Mutational analysis of a nanobody against ribosome-binding factor A

The target was bacterial ribosome-binding factor A.

Target sequence: MSRRSNNGSARQYPRTARLNELLREIIAEEIDHLDDDRLQLLTVTSVVVDGDLRHAQVFYDSLQGEEGDAEILEALGEMRWKLQGAIARQARMKHTPGLSFAPDHGVRSGARIESLLAELPEPGPEPTES

Starting nanobody, numbered sequentially rather than by an antibody scheme: QVQLQESGGGLVQPGGSLRLSCAASGLTISNYIMGWFRQAPGKEREFVAMITKRGSKADYADSVKGRFTISRDNGKNTVYLQMDSLKPEDTAVYYCAALRLSSSSPYLRALVVSWGQGTQVTVSS

The two are predicted to dock like this:
Amino acid sequence: MSRRSNNGSARQYPRTARLNELLREIIAEEIDHLDDDRLQLLTVTSVVVDGDLRHAQVFYDSLQGEEGDAEILEALGEMRWKLQGAIARQARMKHTPGLSFAPDHGVRSGARIESLLAELPEPGPEPTES
Amino acid sequence: QVQLQESGGGLVQPGGSLRLSCAASGLTISNYIMGWFRQAPGKEREFVAMITKRGSKADYADSVKGRFTISRDNGKNTVYLQMDSLKPEDTAVYYCAALRLSSSSPYLRALVVSWGQGTQVTVSS
Repeated sequence: MSRRSNNGSARQYPRTARLNELLREIIAEEIDHLDDDRLQLLTVTSVVVDGDLRHAQVFYDSLQGEEGDAEILEALGEMRWKLQGAIARQARMKHTPGLSFAPDHGVRSGARIESLLAELPEPGPEPTES
Repeated sequence: QVQLQESGGGLVQPGGSLRLSCAASGLTISNYIMGWFRQAPGKEREFVAMITKRGSKADYADSVKGRFTISRDNGKNTVYLQMDSLKPEDTAVYYCAALRLSSSSPYLRALVVSWGQGTQVTVSS
């Protein structure tokens, strides 16, 4: 990723920031398609790929909080090659990064189902399927 | 057309039980997280329960834990809510919903794919 010029900041943006977001989307979508109940109550909050593009750390948050972490981490580990396969098919990287997984302690604030309900729309007209 | 059809509501005395059913047509519920929501008169709609695609995990609002049980039968394309030890505070219209967590959001968000039409539950002497 090329460096950005930014007159309001002395910081360089990470050269992998765009790749990080692409990988987040690919991994989140693949998890959504997996038929694994252990992985259905989480979101992928961010992905951080190393500068050499050989490794990426995947952060998640879940409705189960800390109590769910052991099972989620086990499931993600079991599914790692499927997630890497999705990256290989969709990201067109020279090398598919190795993946590690961790809960996102920066986002983990105890989100609850009740909070999700507050954002859902009212029941409305019949949805269309086709 | 996608349709979620609730049934099993009615009038029941406090302490009683009801079993709600939600039969789906036009979508295959095994592809979705399924949930129950409710709305009492003059109040906002609230979450009641949700269950994962294969049914191995469920989550409940604190107000119904231990009294309500969500379940699913993917072979019949139907989800259920068993309601025991009913209280007057449980009086509401109950809605079934097909859900997914948003893959485009880095925060936990539920997206409703389809809503049911609702069934009235009234708990009264």

All structures and binding effects here are model predictions, and experiments might show something different.

The first step combined K57V in CDR2 with R109T in CDR3 and was predicted to stabilize the complex. Lys57 had packed against target Arg38 and formed a salt bridge with Glu71, whereas valine only grazed them. Position 109 stayed peripheral. The binder shifted, and its framework Phe47 gained packing and a backbone hydrogen bond with target Glu114. Neither mutation could be credited alone, and the pair became the baseline.

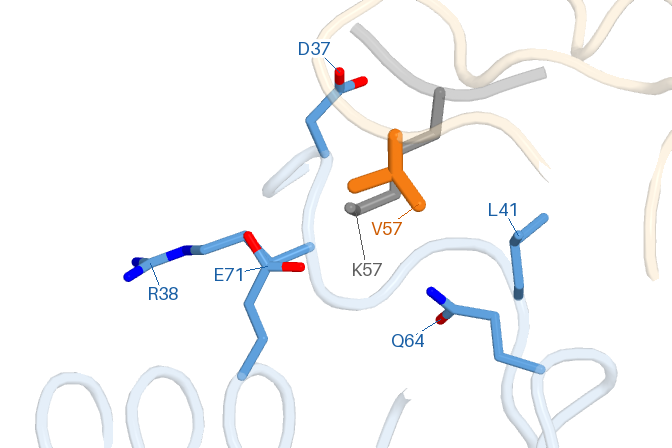
K57V near target Asp37, Arg38, Leu41, Gln64 and Glu71, with the old side chain gray, the new one orange and target residues blue. Only one of the repeated predictions is pictured each time, with dashes for its possible hydrogen bonds; the text goes by what most predictions agree on, which may be fewer bonds.

P106S in CDR3 gave a predicted loss. Proline had rested against target Arg24 and Thr45, and serine kept only Thr45. The binder's Ser103 and Leu108 also lost packing, suggesting that the rigid ring had helped to shape the loop.

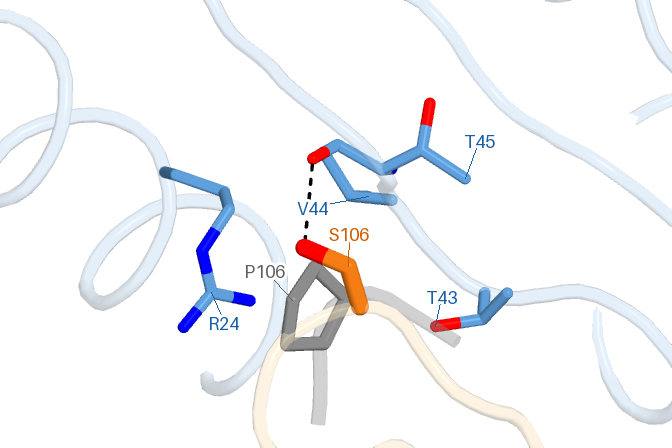
P106S beside target Arg24, Thr43, Val44 and Thr45.

T52Y in CDR2 with L108T in CDR3 was predicted to be severely harmful. Thr52 had hydrogen-bonded to target Asp37 and packed against Gln40 and Leu41, while Leu108 had covered target Leu42, Thr43, Asp61 to Leu63 and Leu116. The variant could not be placed reliably. Crowding by tyrosine or loss of leucine's nonpolar bulk could have been responsible.

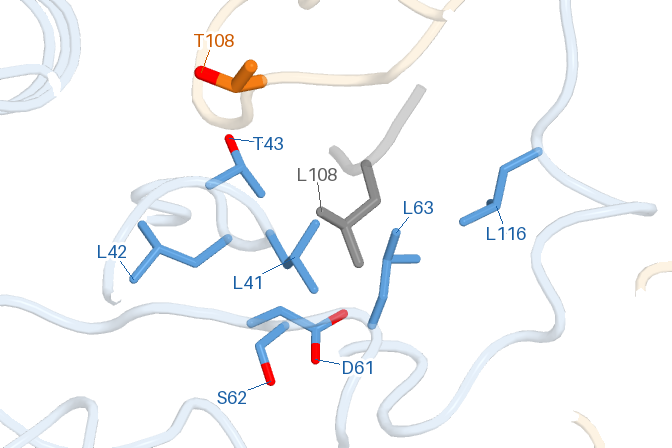
L108T laid onto the earlier pose, among target Leu42, Thr43, Asp61, Ser62, Leu63 and Leu116.

T109I with A110G, both in CDR3, left predicted affinity about level. Ala110 had packed against target Ile113 and made backbone hydrogen bonds with Leu116 and Ala118, but neither new residue held a lasting contact. In the shifted pose, new hydrogen bonds from binder Ser102 and Ser103 to target Asp32 may have compensated. The baseline was retained.

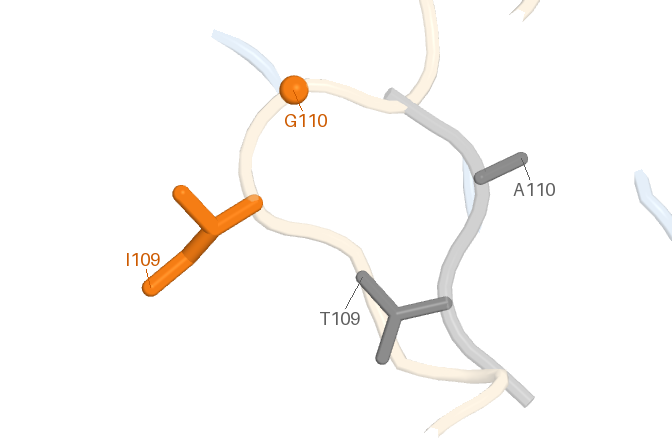
A110G and T109I, with the old binder laid onto the new pose and no target residue near enough to draw.

Predicted affinity fell with I33M in CDR1 and V113N in CDR3. Methionine packed against target Gln40 and Leu41 as isoleucine had, and asparagine reached target Pro121, where valine had only brushed Leu120. The binder moved and its Phe47 lost target Glu114, a possible cost that could not be assigned to either mutation.

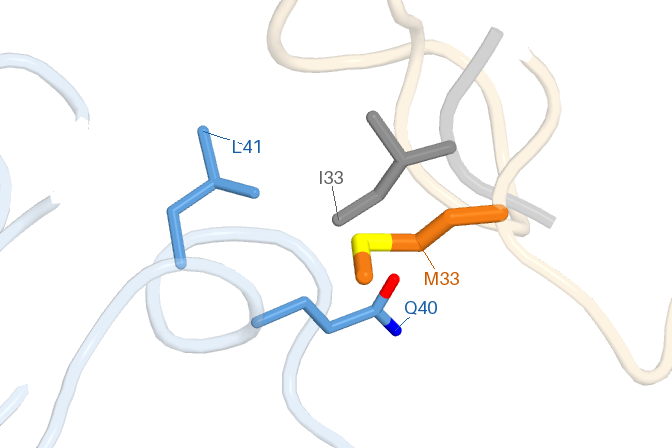
I33M beside target Gln40 and Leu41.

V57R was predicted to destabilize the complex strongly. Arginine restored the salt bridge to target Glu71 and packed against Gln64, but binder Phe47 lost its hydrogen bond to target Glu114, and binder Trp115 came off target Leu117. As with the original lysine, a long cationic side chain here appeared to compete with framework contacts elsewhere.

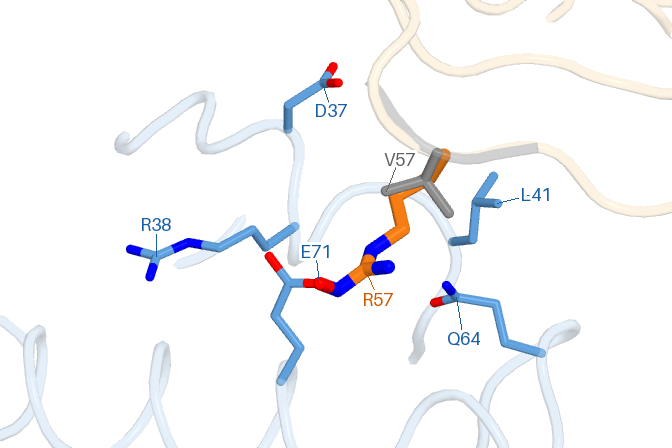
V57R near target Asp37, Arg38, Gln64 and Glu71.

L111A in CDR3 was predicted to be harmless, though it did not displace the baseline. Leucine had packed against target Leu120 and alanine hardly reached it, so this hydrophobic contact seemed dispensable.

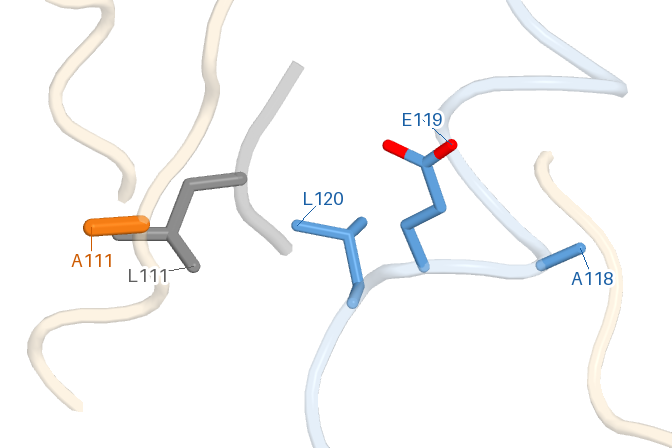
L111A beside target Ala118, Glu119 and Leu120.

The next step, S56H in CDR2 with P106G, brought a predicted loss. Histidine gave up serine's side-chain hydrogen bond to target Asp37, gaining one to Glu71 and packing against Arg38. Glycine lost proline's packing on target Arg24 and Thr45, and the pose shifted. Either the weakened grip on Asp37 or a looser CDR3 could have accounted for the result.

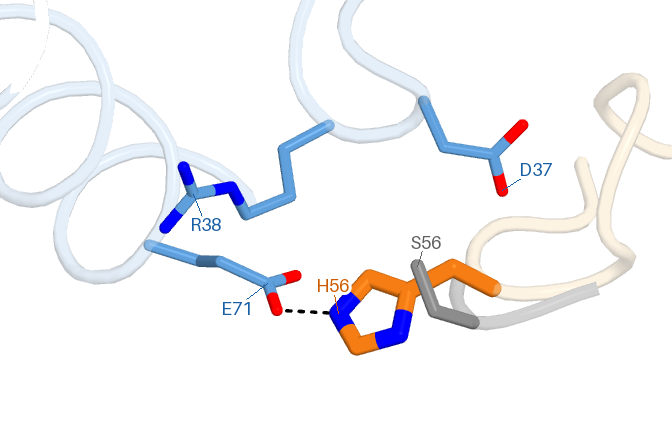
S56H beside target Asp37, Arg38 and Glu71.

L101I with S104T, both in CDR3, was predicted to be helpful. Isoleucine kept leucine's contact with target Leu63 but not with Leu41. Thr104 formed a backbone hydrogen bond to target Arg24, which serine had scarcely touched. Both new side chains were beta-branched and may have steadied the loop, although their effects were not separated. This variant became the baseline.

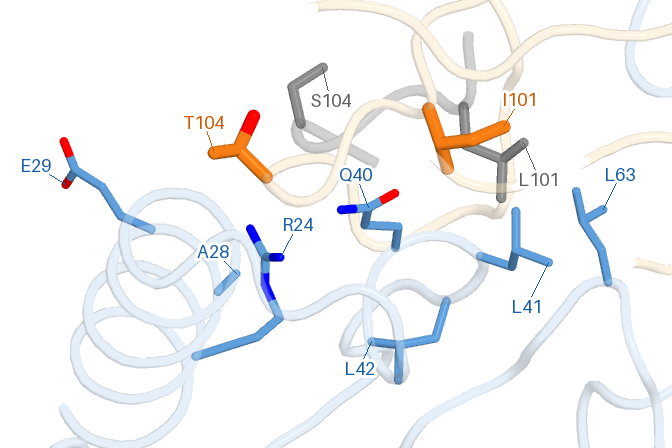
L101I and S104T with target Arg24, Ala28, Glu29, Leu41 and Leu63.

Y107R in CDR3 made no appreciable predicted difference and was not kept. Both residues only skimmed target Thr43, which probably explained why an aromatic ring could be traded for a charge.

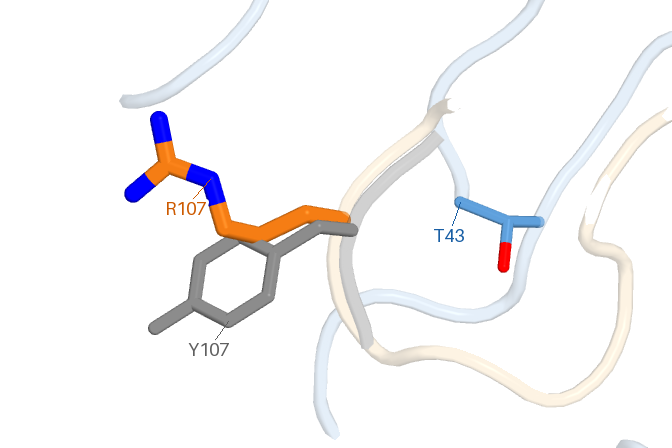
Y107R near target Thr43.

Predicted affinity also held steady with A110P. Proline packed against target Leu63, Leu116 and Leu117 and made a backbone hydrogen bond with Ala118, whereas alanine had made only glancing contact in this baseline. Binder Leu108 lost target Leu116, perhaps cancelling the benefit, and alanine stayed.

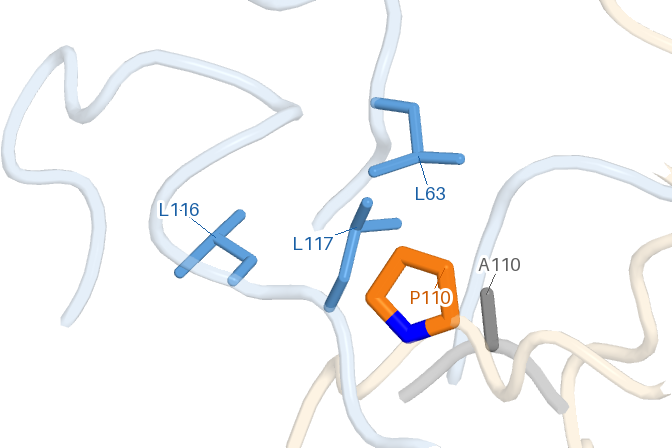
A110P among target Leu63, Leu116 and Leu117.

S105F in CDR3 was predicted to be neutral and was not adopted. Both residues hydrogen-bonded to target Thr43 through the backbone, and the ring found no packing partner, so the side chain seemed to matter little.

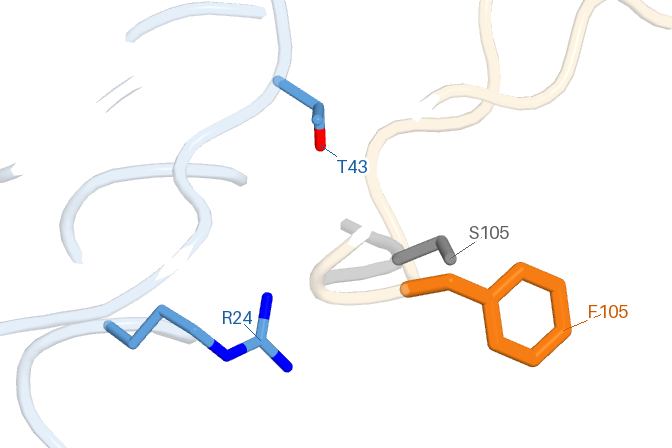
S105F near target Arg24 and Thr43.

A large predicted loss followed A110L with V112P in CDR3. Leu110 added packing on target Ile113 and Leu117 and backbone bonds with Leu116 and Ala118. Position 112, however, moved from target Leu117 to Leu120, and binder Trp115 also lost Leu117. Proline, which restricts the backbone and lacks an amide hydrogen, may have fitted poorly along this target strand, but the leucine could not be excluded as a cause.

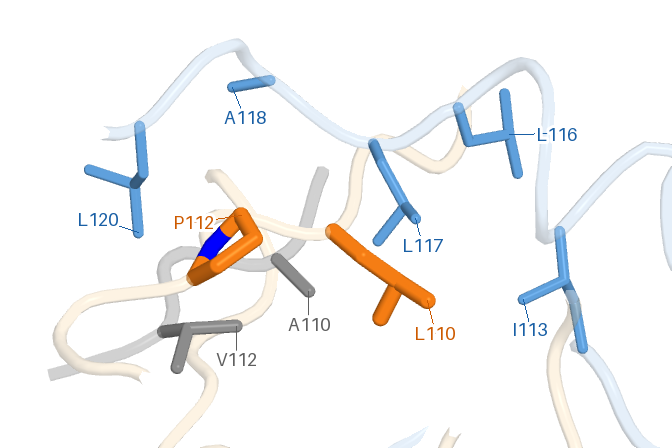
A110L and V112P along target Ile113, Leu116, Leu117, Ala118 and Leu120.

With K53V in CDR2 and P106G, predicted affinity fell sharply. Valine kept the backbone bonds to target Asp37 and Gln40 but lost lysine's salt bridge to Asp35. Glycine exchanged proline's packing for a backbone bond to target Thr43, and the binder shifted. Removing a positive charge beside an acidic loop plausibly added to the cost of losing proline.

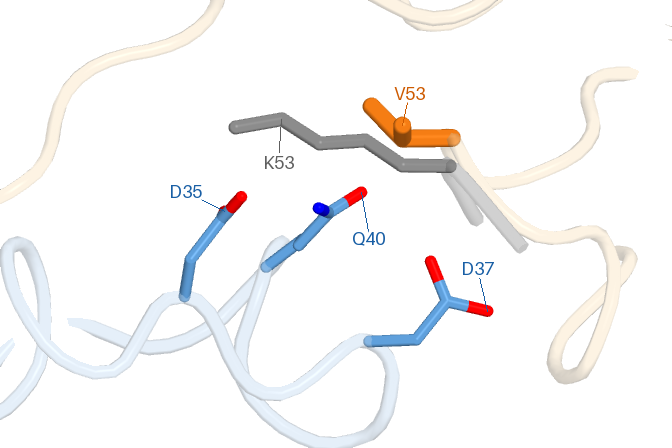
K53V beside target Asp35, Asp37 and Gln40.

I33T with L108I was predicted to be very harmful. The smaller, polar threonine largely withdrew from target Gln40 and Leu41, and Ile108 kept leucine's contacts except for target Leu42. Binder Thr52 also lost packing on target Asp37. Both mutations thinned the cover over the target's adjacent leucines, and either could have dominated.

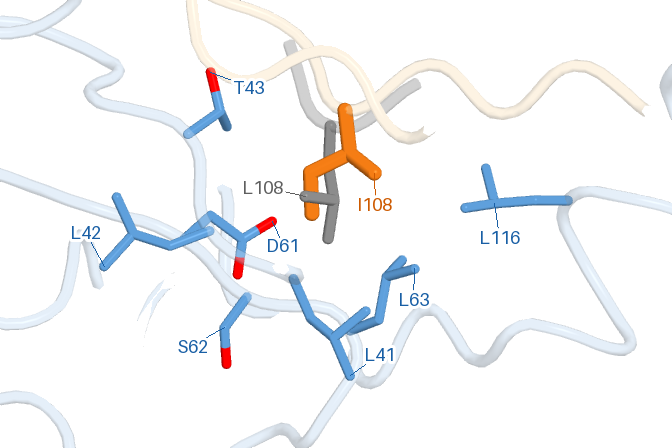
L108I among target Leu41, Leu42, Thr43, Asp61, Ser62, Leu63 and Leu116.

T109V with A110W was predicted to destabilize the complex. Position 109 stayed marginal, while tryptophan, unlike alanine, reached target Leu41, Leu63 and Ile113. The pose changed, and binder Leu108 and Phe47 lost target Leu116 and the Glu114 hydrogen bond, respectively. The bulky ring may have displaced better contacts than it made.

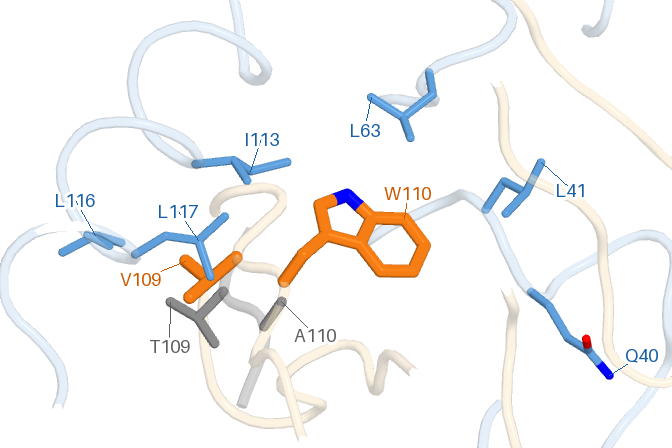
A110W and T109V near target Leu41, Leu63, Ile113 and Leu116.

S103A in CDR3 produced a predicted gain. Serine had packed only against target Asp32. Alanine settled against Ala28 and Ile31 of that helix, and its backbone hydrogen-bonded to target Asp32, Thr43 and Val44. Binder Ser102 and Thr104 gained helix contacts too, although Pro106 lost its packing. Removing the hydroxyl probably let the loop sit deeper in a nonpolar niche between helix and strand. The mutation entered the baseline.

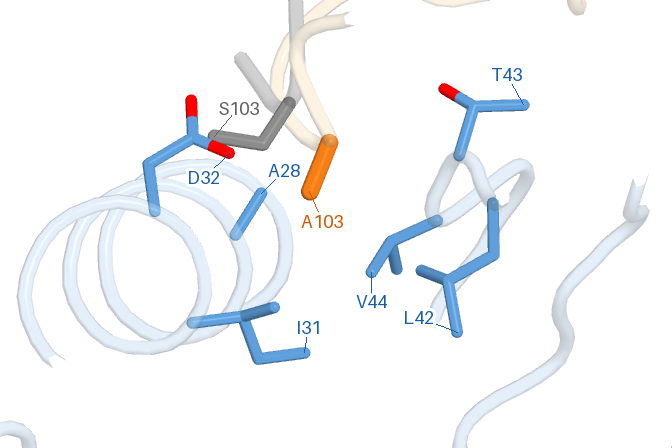
S103A with target Ala28, Ile31, Asp32, Thr43 and Val44.

Y107R with L111N left predicted affinity essentially unchanged and was not retained. Position 107 again only brushed target Thr43, and asparagine gave up leucine's packing on target Ala118 and Leu120. Neighbouring hydrogen bonds to that strand also disappeared, and the contacts did not explain why this cost so little.

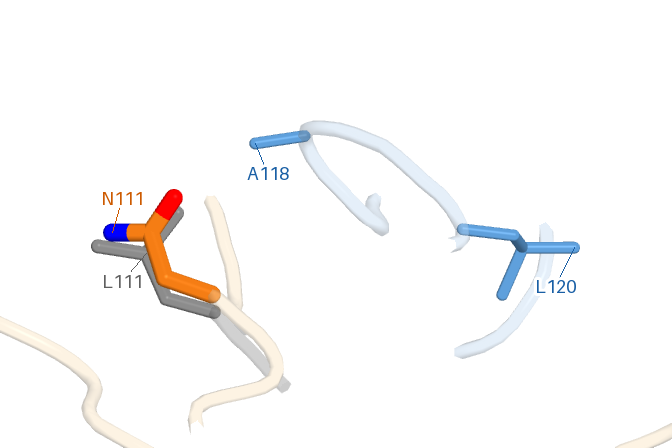
L111N near target Ala118 and Leu120.

The best design carried K57V, L101I, S103A, S104T and R109T. Its predicted affinity was far above that of the starting nanobody, and its interface was modelled with confidence.

Final sequence: QVQLQESGGGLVQPGGSLRLSCAASGLTISNYIMGWFRQAPGKEREFVAMITKRGSVADYADSVKGRFTISRDNGKNTVYLQMDSLKPEDTAVYYCAALRISATSPYLTALVVSWGQGTQVTVSS

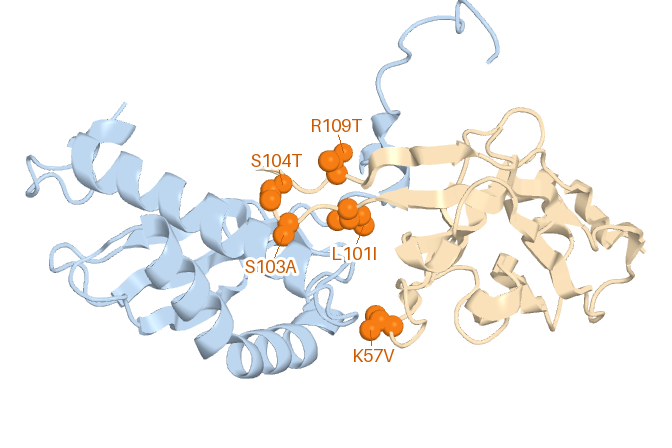
The final complex, with the target pale blue, the binder pale orange and the side chains that differ from the start as orange spheres.

Overall, the predictions favored a binder that met the target's acidic Asp35 and Asp37 with basic Lys53 and Arg54 and the small hydroxyl side chains of Thr52 and Ser56. The target's Leu41, Leu42 and Leu63 patch was best covered by the nonpolar Ile33, Met50, Ile101 and Leu108. Alanine at binder position 103 suited the niche by target Ala28 and Ile31, with Thr104 alongside and proline at 106. Binder Phe37, Phe47, Val112 and Trp115 supplied hydrophobic packing around target Ile113 and Leu117.

The predictions favored valine over a long cation at binder position 57 and disfavored serine at 106. Glycine at 106, tryptophan at 110, proline at 112 and replacements at 33, 52, 53, 56 or 108 also looked best avoided, though these were tested only in pairs. Binder positions 105, 107 and 111 tolerated very different side chains, and an added contact or salt bridge did not by itself ensure a predicted gain.